A small alanine, lodged between the two cysteines of a classic heme-attachment motif, sits at the heart of this site on a Cytophagales cytochrome c (mono- and diheme variants).

The target sequence: MKRVIQLSLVLALFISSFTFKTQDDKLKKSMDAGKGVYNGICMACHLGEGQGIPSVFPPLAKSDYLMKDTDRAIETLIKGLSGEVTVNGTKYNQVMPPTGLDDQDIADVLNYVMNSWGNKAEKMVTKAKVAEVRADLD

The starting nanobody: EVKLVESGGGLVQPGGSLRLSCAASGFTDGIIFMGWYRQTPGKQRDLVAMILKGGTTYYGDSVKGRFTISRDNTKNTVYLQMNSLKPEDTAVYYCAALTEYRRLRLYWGQGTQVTVSS

Predicted structure:
């Protein structure tokens, strides 16, 4: 009885540790690919530390606007963004054009920016979630 | 595809001036903006100046009032007039163009060295 309970607890802890490590590896791989996407496009306006350009292009680093609504972030990358927005208490009114990125690149770049520069997301963005949002916009 | 060719870098004394040029060729109709960035060893590229398709300009804080970006209306060429140069302006200067066709793409020139030294 004791040995069976101890073995079950050890196995449960091992399974939980393995599951956590596998999810962390998926996120890291996505962030690595997303950094490539970021540096190839997004850095021109949001710059190398996601700081943006004061009064011109909003920050992604420690951004309340970015982190508050993942679906909106996905929509922004698909359709672009226009009109006034407030980011960390500052107003911005620039046009962000549609990126033309595919679903995997959108997921990867969002995982990168949402987990960099002091940002920490609770959930990983997946290709499936991006596809779901894209379908709803059509 | 866009190709960027920079020119005008060199060695200059503090207080001096240089004029950088960047000519864009290829699929230039899709260019949303062109700009200048600079990089010192071990650091990321920093914005120097940017000019949007509509003519609006933006400058990095450290160069505002000293540098002017402009565009030749008859060519896809942008210029960076750099006045009152300081030793801290020493860097490799890169021209960049962001294009919009089916997807955003960022193109870089090869860079040109600017050295401000006595």
């Amino acid at each position: 009885m004791k040995r069976v309970i101890q073995l079950s607890l050890v196995l449960a802890l091992f399974i939980s540790s393995f599951t956590f490590k596998t999810q962390d590896d998926k996120l890291k791989k996505s962030m690595d690919a997303g950094k490539g996407v970021y540096n190839g496009i997004c850095m021109a306006c949001h710059l190398g530390e996601g700081q943006g350009i004061p009064s011109v292009f909003p920050p992604l680093a420690k951004s309340d606007y970015l982190m508050k609504d993942t679906d909106r972030a996905i929509e922004t990358l698909i359709k672009g963004l226009s009109g006034e927005v407030t980011v960390n208490g500052t107003k911005y009114n620039q046009v962000m054009p549609p990126t033309g990125l595919d679903d995997q690149d959108i997921a990867d770049v969002l995982n990168y920016v949402m987990n960099s520069w002091g940002n920490k997301a609770e959930k990983m963005v997946t290709k499936a979630k991006v596809a779901e949002v894209r379908a709803d916009l059509d | 595809e866009v190709k960027l060719v920079e020119s005008g870098g060199g060695l200059v004394q503090p207080g001096g001036s240089l004029r950088l040029s960047c000519a864009a060729s290829g699929f230039t109709d899709g260019i949303i903006f062109m700009g200048w960035y600079r990089q010192t060893p071990g650091k990321q590229r920093d914005l120097v100046a940017m000019i949007l398709k509509g003519g609006t300009t933006y400058y990095g804080d450290s160069v505002k009032g000293r540098f002017t970006i402009s565009r030749d209306n008859t060519k896809n060429t942008v210029y960076l007039q750099m006045n009152s140069l300081k030793p801290e302006d020493t860097a490799v200067y890169y021209c960049a163009a962001l294009t919009e066709y089916r997807r955003l793409r960022l193109y870089w020139g090869q860079g040109t060295q600017v050295t401000v030294s006595s």

The nanobody uses its framework and all three binding loops, CDR1 to CDR3. Its Phe33, Tyr37 and Leu106 surround that alanine, the target's Ala44, while other residues reach neighboring loops. All structures here are computed, and each change in binding reflects how a structure predictor rates the interface, with nothing measured. Each variant is compared with the best design so far, called the reference.

## Trimming position 102

What does Arg102Gly do in CDR3? It is expected to help, and becomes the reference. Both residues only graze the target's Gly100, so the benefit may come from glycine's backbone freedom.

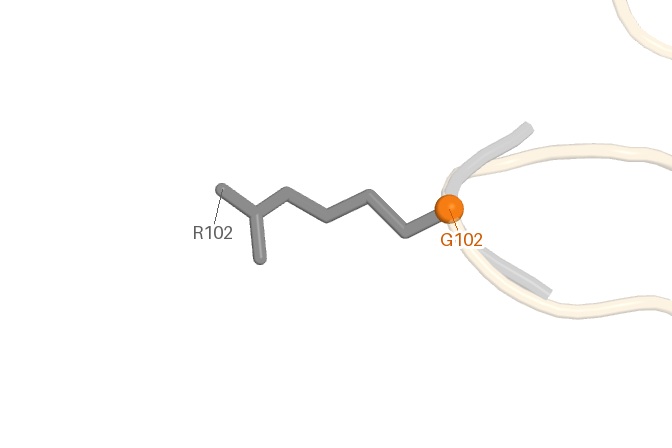
Arg102Gly, with the old side chain gray and the new residue orange; target residues, blue in close-ups, are too distant to appear here. The close-ups each come from a single predicted structure, whose polar contacts are dashed; the text counts only contacts that most of the models share.

## An acid at 102

How does Gly102Asp compare? It comes out behind in the prediction. Aspartate has no stable target contact, and binder Tyr58 loses its hydrogen bond to target Gln94. New packing elsewhere, against the target's Ile53 and Pro97, apparently fails to compensate.

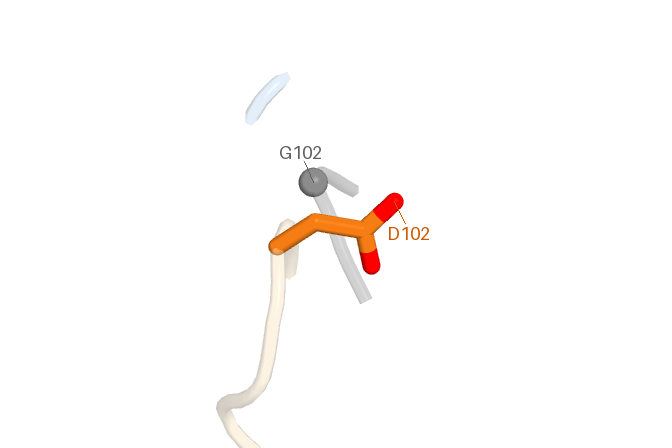
Gly102Asp, with no target residue near enough to draw.

## Leucine at 102

What about the hydrophobic Gly102Leu? This mutation is expected to hurt. Leucine brushes target Gly100 as glycine does, but binder Tyr58 again loses its hydrogen bond. Glycine outranks three very different side chains, suggesting that loop shape matters here.

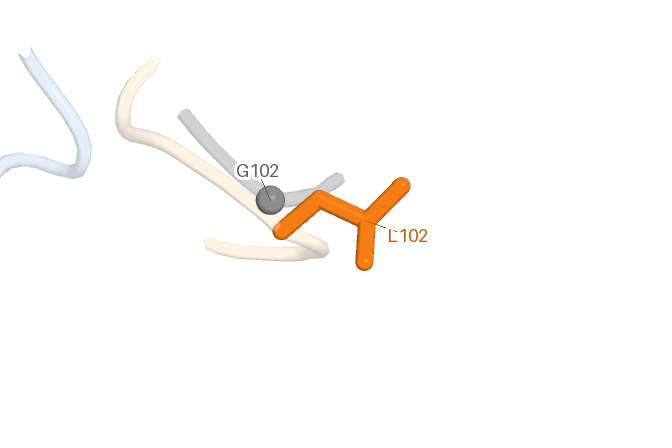
Gly102Leu, with no target residue in range.

## A hydroxyl in CDR1

Does Phe33Tyr suit the site? The prediction puts it behind. Tyrosine keeps phenylalanine's contact with target Ala44, adds a hydrogen bond to its backbone and reaches Cys45. Meanwhile, binder Tyr37 stops packing against that alanine, and binder Tyr58 loses its hydrogen bond.

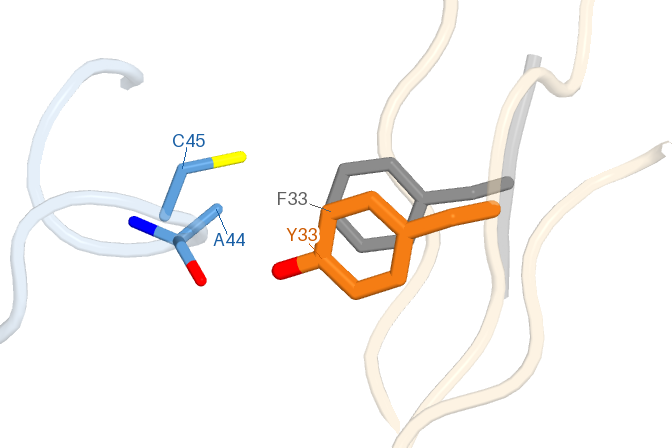
Phe33Tyr beside the target's Ala44 and Cys45.

## A charge in CDR1

What if Phe33Glu replaces the ring? Predicted binding is about level, so the reference stands. Glutamate still rests on target Ala44, now joined by binder Leu98. Binder Tyr37 and Tyr58 lose the same contacts as with tyrosine, so those losses alone cannot explain the earlier setback.

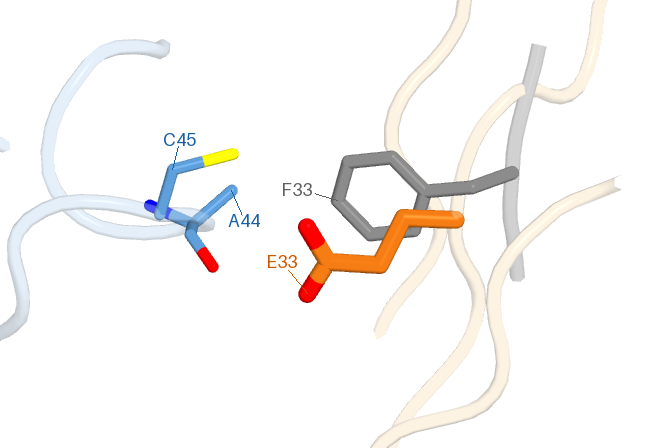
Phe33Glu beside the target's Ala44 and Cys45.

## Position 54

How does Gly54Asp fare in CDR2? It comes out ahead in the prediction and is carried forward. Neither residue touches the target consistently, so the contacts leave this gain unexplained.

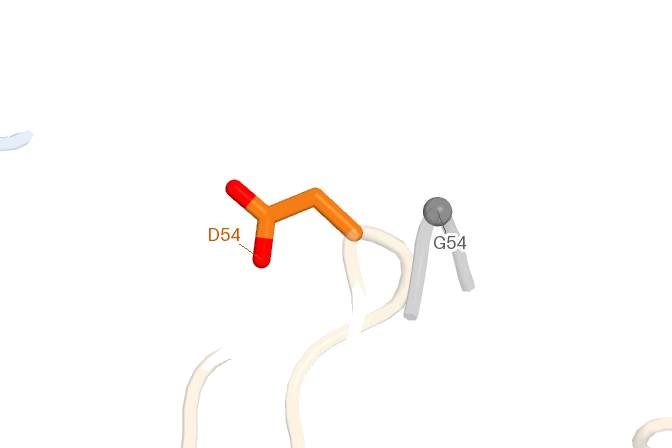
Gly54Asp, with no target residue close enough to show.

## A pair in CDR2

What happens when Met50Asp and Leu52Phe arrive together? They are expected to hurt badly. In the reference, Met50 lies against the target's Ile53 and Phe57, while Leu52 skims its Gln94. The variant cannot be placed reliably on the target, and this pairing cannot tell us which mutation is responsible.

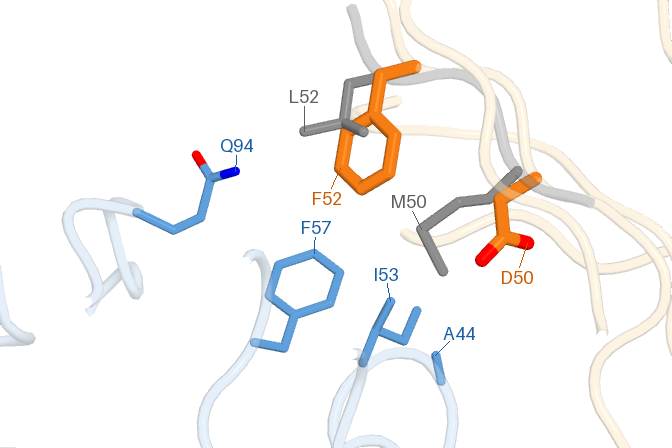
Met50Asp and Leu52Phe with the target's Ala44, Ile53, Phe57 and Gln94.

## Serine at 52

What does Leu52Ser do alone? It falls far behind in the prediction. Leucine makes only glancing contact with target Gln94, yet serine leaves no dependable binding arrangement. Perhaps leucine's bulk supports the surrounding binder surface.

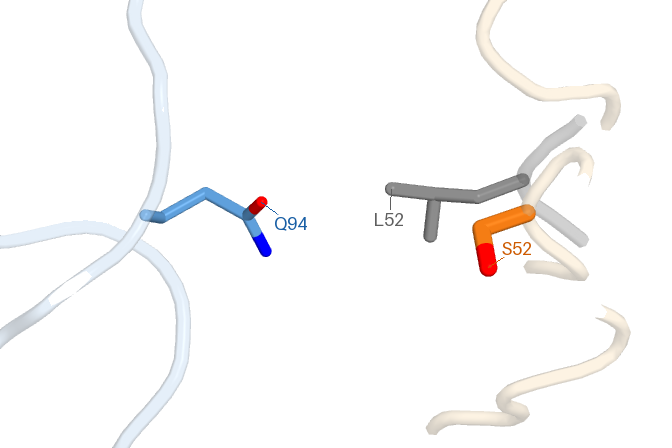
Leu52Ser near the target's Gln94.

## Threonine at 32

How does CDR1 respond to Ile32Thr? The mutation is expected to hurt considerably. A faint contact with target Pro97 disappears, and CDR3's contacts change too. Binder Arg103 loses its salt bridge to target Asp105, binder Leu104 loses its backbone hydrogen bond to target Thr99, and binder Leu106 trades the target's Gly40 for Ile41. Isoleucine may help brace CDR3.

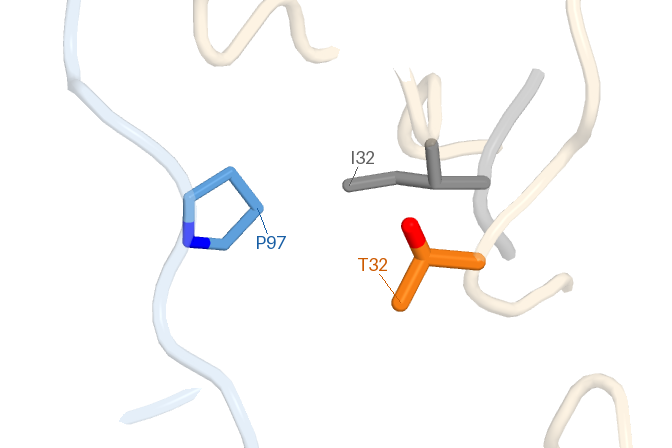
Ile32Thr near the target's Pro97.

## Aspartate at 50

What about Met50Asp by itself? The prediction leaves it far behind. Methionine's packing against the target's Ile53 and Phe57 gives way to an uncertain binding orientation. A short, charged side chain is probably a poor partner for this greasy patch, since burying it means stripping away water.

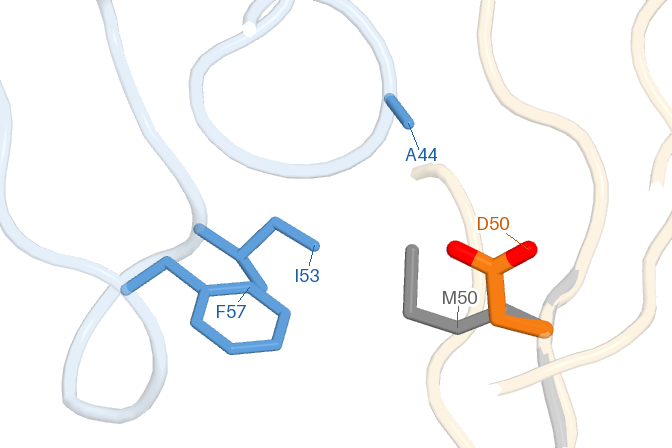
Met50Asp laid onto the reference's pose, with the target's Ala44, Ile53 and Phe57.

## Histidine at 106

Where does Leu106His in CDR3 land? Far behind in the prediction. Leucine nestles against the target's Gly40 and Ala44, whereas histidine hydrogen-bonds to the Gly40 backbone and leans on Ile41. Despite extra packing elsewhere, the binder loses Arg103's salt bridge and Leu104's backbone bond, suggesting that the polar ring displaces the loop.

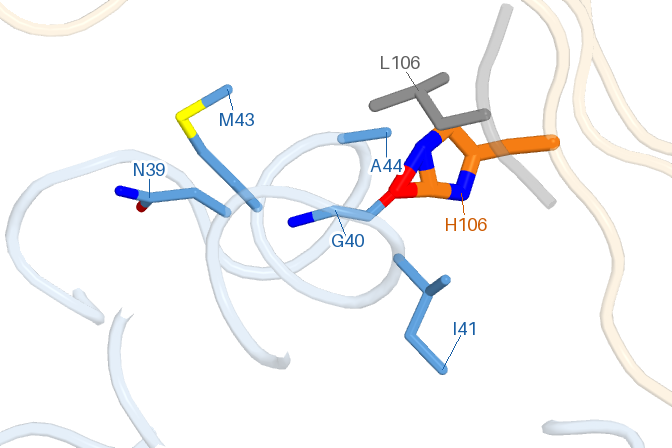
Leu106His with the target's Asn39, Gly40, Ile41, Met43 and Ala44.

## Positions 33 and 99

What comes of combining Phe33Leu in CDR1 with Thr99Val in CDR3? The pair is expected to help greatly, and both enter the reference. Phenylalanine sits against the target's Ala44 and Cys45, while leucine just brushes Cys45. Neither residue at binder position 99 holds a target contact.

Elsewhere, binder Tyr58 gains packing against target Phe57, and binder Leu98 against target Ile41. The surfaces may settle together better, though neither mutation can be credited alone.

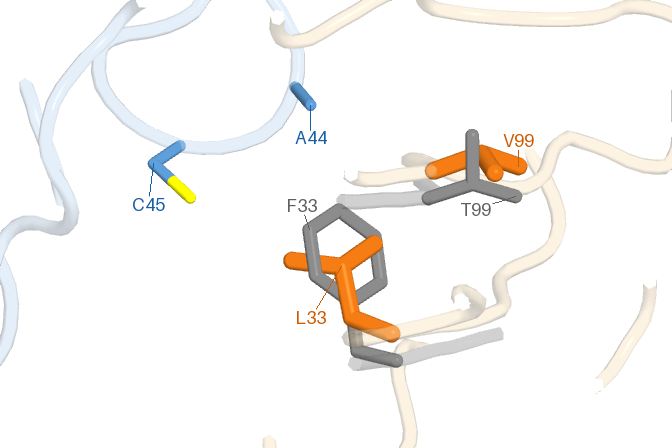
Phe33Leu and Thr99Val with the target's Ala44 and Cys45.

## Two CDR3 leucines

How do Leu104Ser and Leu106Tyr fare together? They come out far behind in the prediction. Leu104 normally covers the target's Ile41, Pro97 and Thr99, Leu106 covers its Gly40 and Ala44, and both make backbone hydrogen bonds. The variant has no trustworthy placement. Lost hydrophobic packing, crowding by tyrosine or both could be responsible.

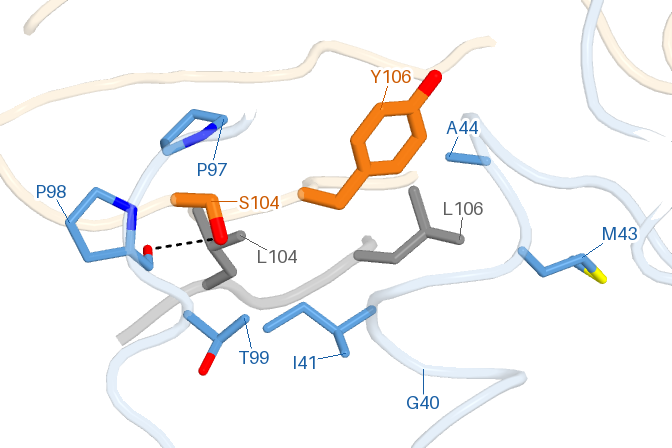
Leu104Ser and Leu106Tyr amid target residues including Gly40, Ile41, Ala44, Pro97 and Thr99.

## Lysine at 103

Does Arg103Lys in CDR3 make a difference? It is expected to hurt. Lysine keeps the positive charge and the contact with target Gly100, but loses the salt bridge to target Asp105. Arginine's longer reach and forked tip probably suit that pairing better.

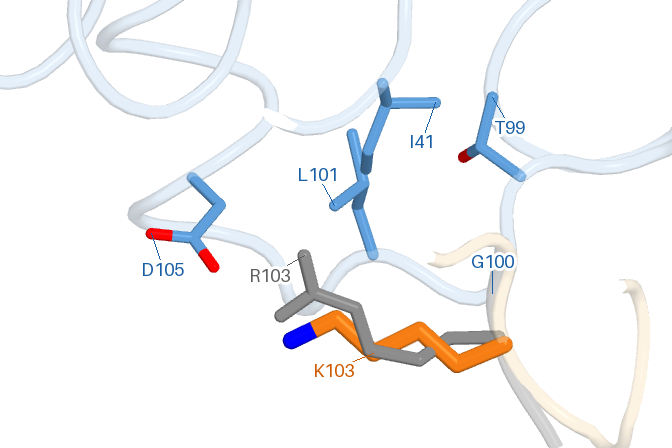
Arg103Lys with the target's Ile41, Thr99, Gly100, Leu101 and Asp105.

## Isoleucine at 106

What does moving a branch with Leu106Ile do? The prediction is about even, so leucine stays. Isoleucine preserves the backbone bond to target Gly40 and the packing against Gly40 and Ala44. It picks up target Ile41 as binder Leu98 lets go of it, plausibly a fair exchange.

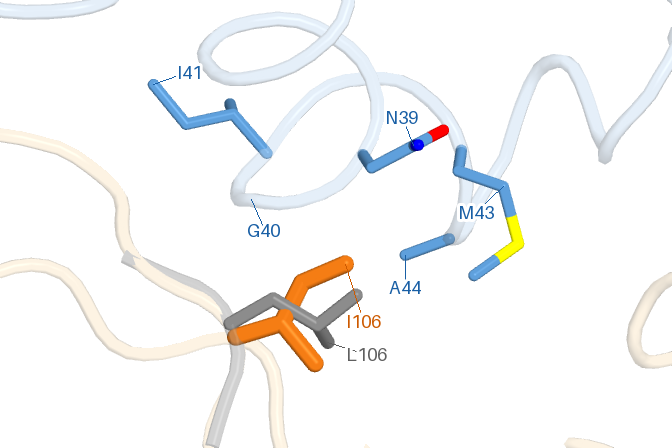
Leu106Ile with the target's Asn39, Gly40, Ile41, Met43 and Ala44.

## What this target wants

The best design carries Phe33Leu, Gly54Asp, Thr99Val and Arg102Gly. It comes out far ahead of the start in the prediction, with a confidently modelled interface.

Its sequence: EVKLVESGGGLVQPGGSLRLSCAASGFTDGIILMGWYRQTPGKQRDLVAMILKDGTTYYGDSVKGRFTISRDNTKNTVYLQMNSLKPEDTAVYYCAALVEYGRLRLYWGQGTQVTVSS

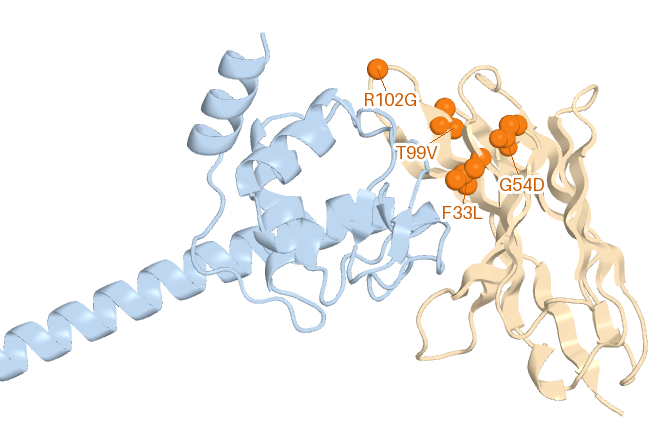
The final complex, with the target pale blue, the binder pale orange and side chains that differ from the start as orange spheres.

The predictions favor a CDR3 that combines hydrophobic packing with backbone hydrogen bonds to the target's Gly40 and Thr99. On the binder, that means leucine at 104 and leucine or isoleucine at 106, with arginine at 103 to reach target Asp105.

Binder Met50 and Tyr58 cover the patch around target Phe57. The framework's Tyr37 bonds to the backbone of target Ala44, and its Trp108 rests on target Met43, though neither is varied here, nor is Tyr58.

Binder positions with little target contact matter too. The predictions prefer Ile32, Leu52, Asp54 and Gly102, along with Leu33 and Val99 as a pair. They disfavor aspartate at 50, small polar replacements at 32 and 52, tyrosine at 33 and histidine at 106, even though those last two each add a hydrogen bond.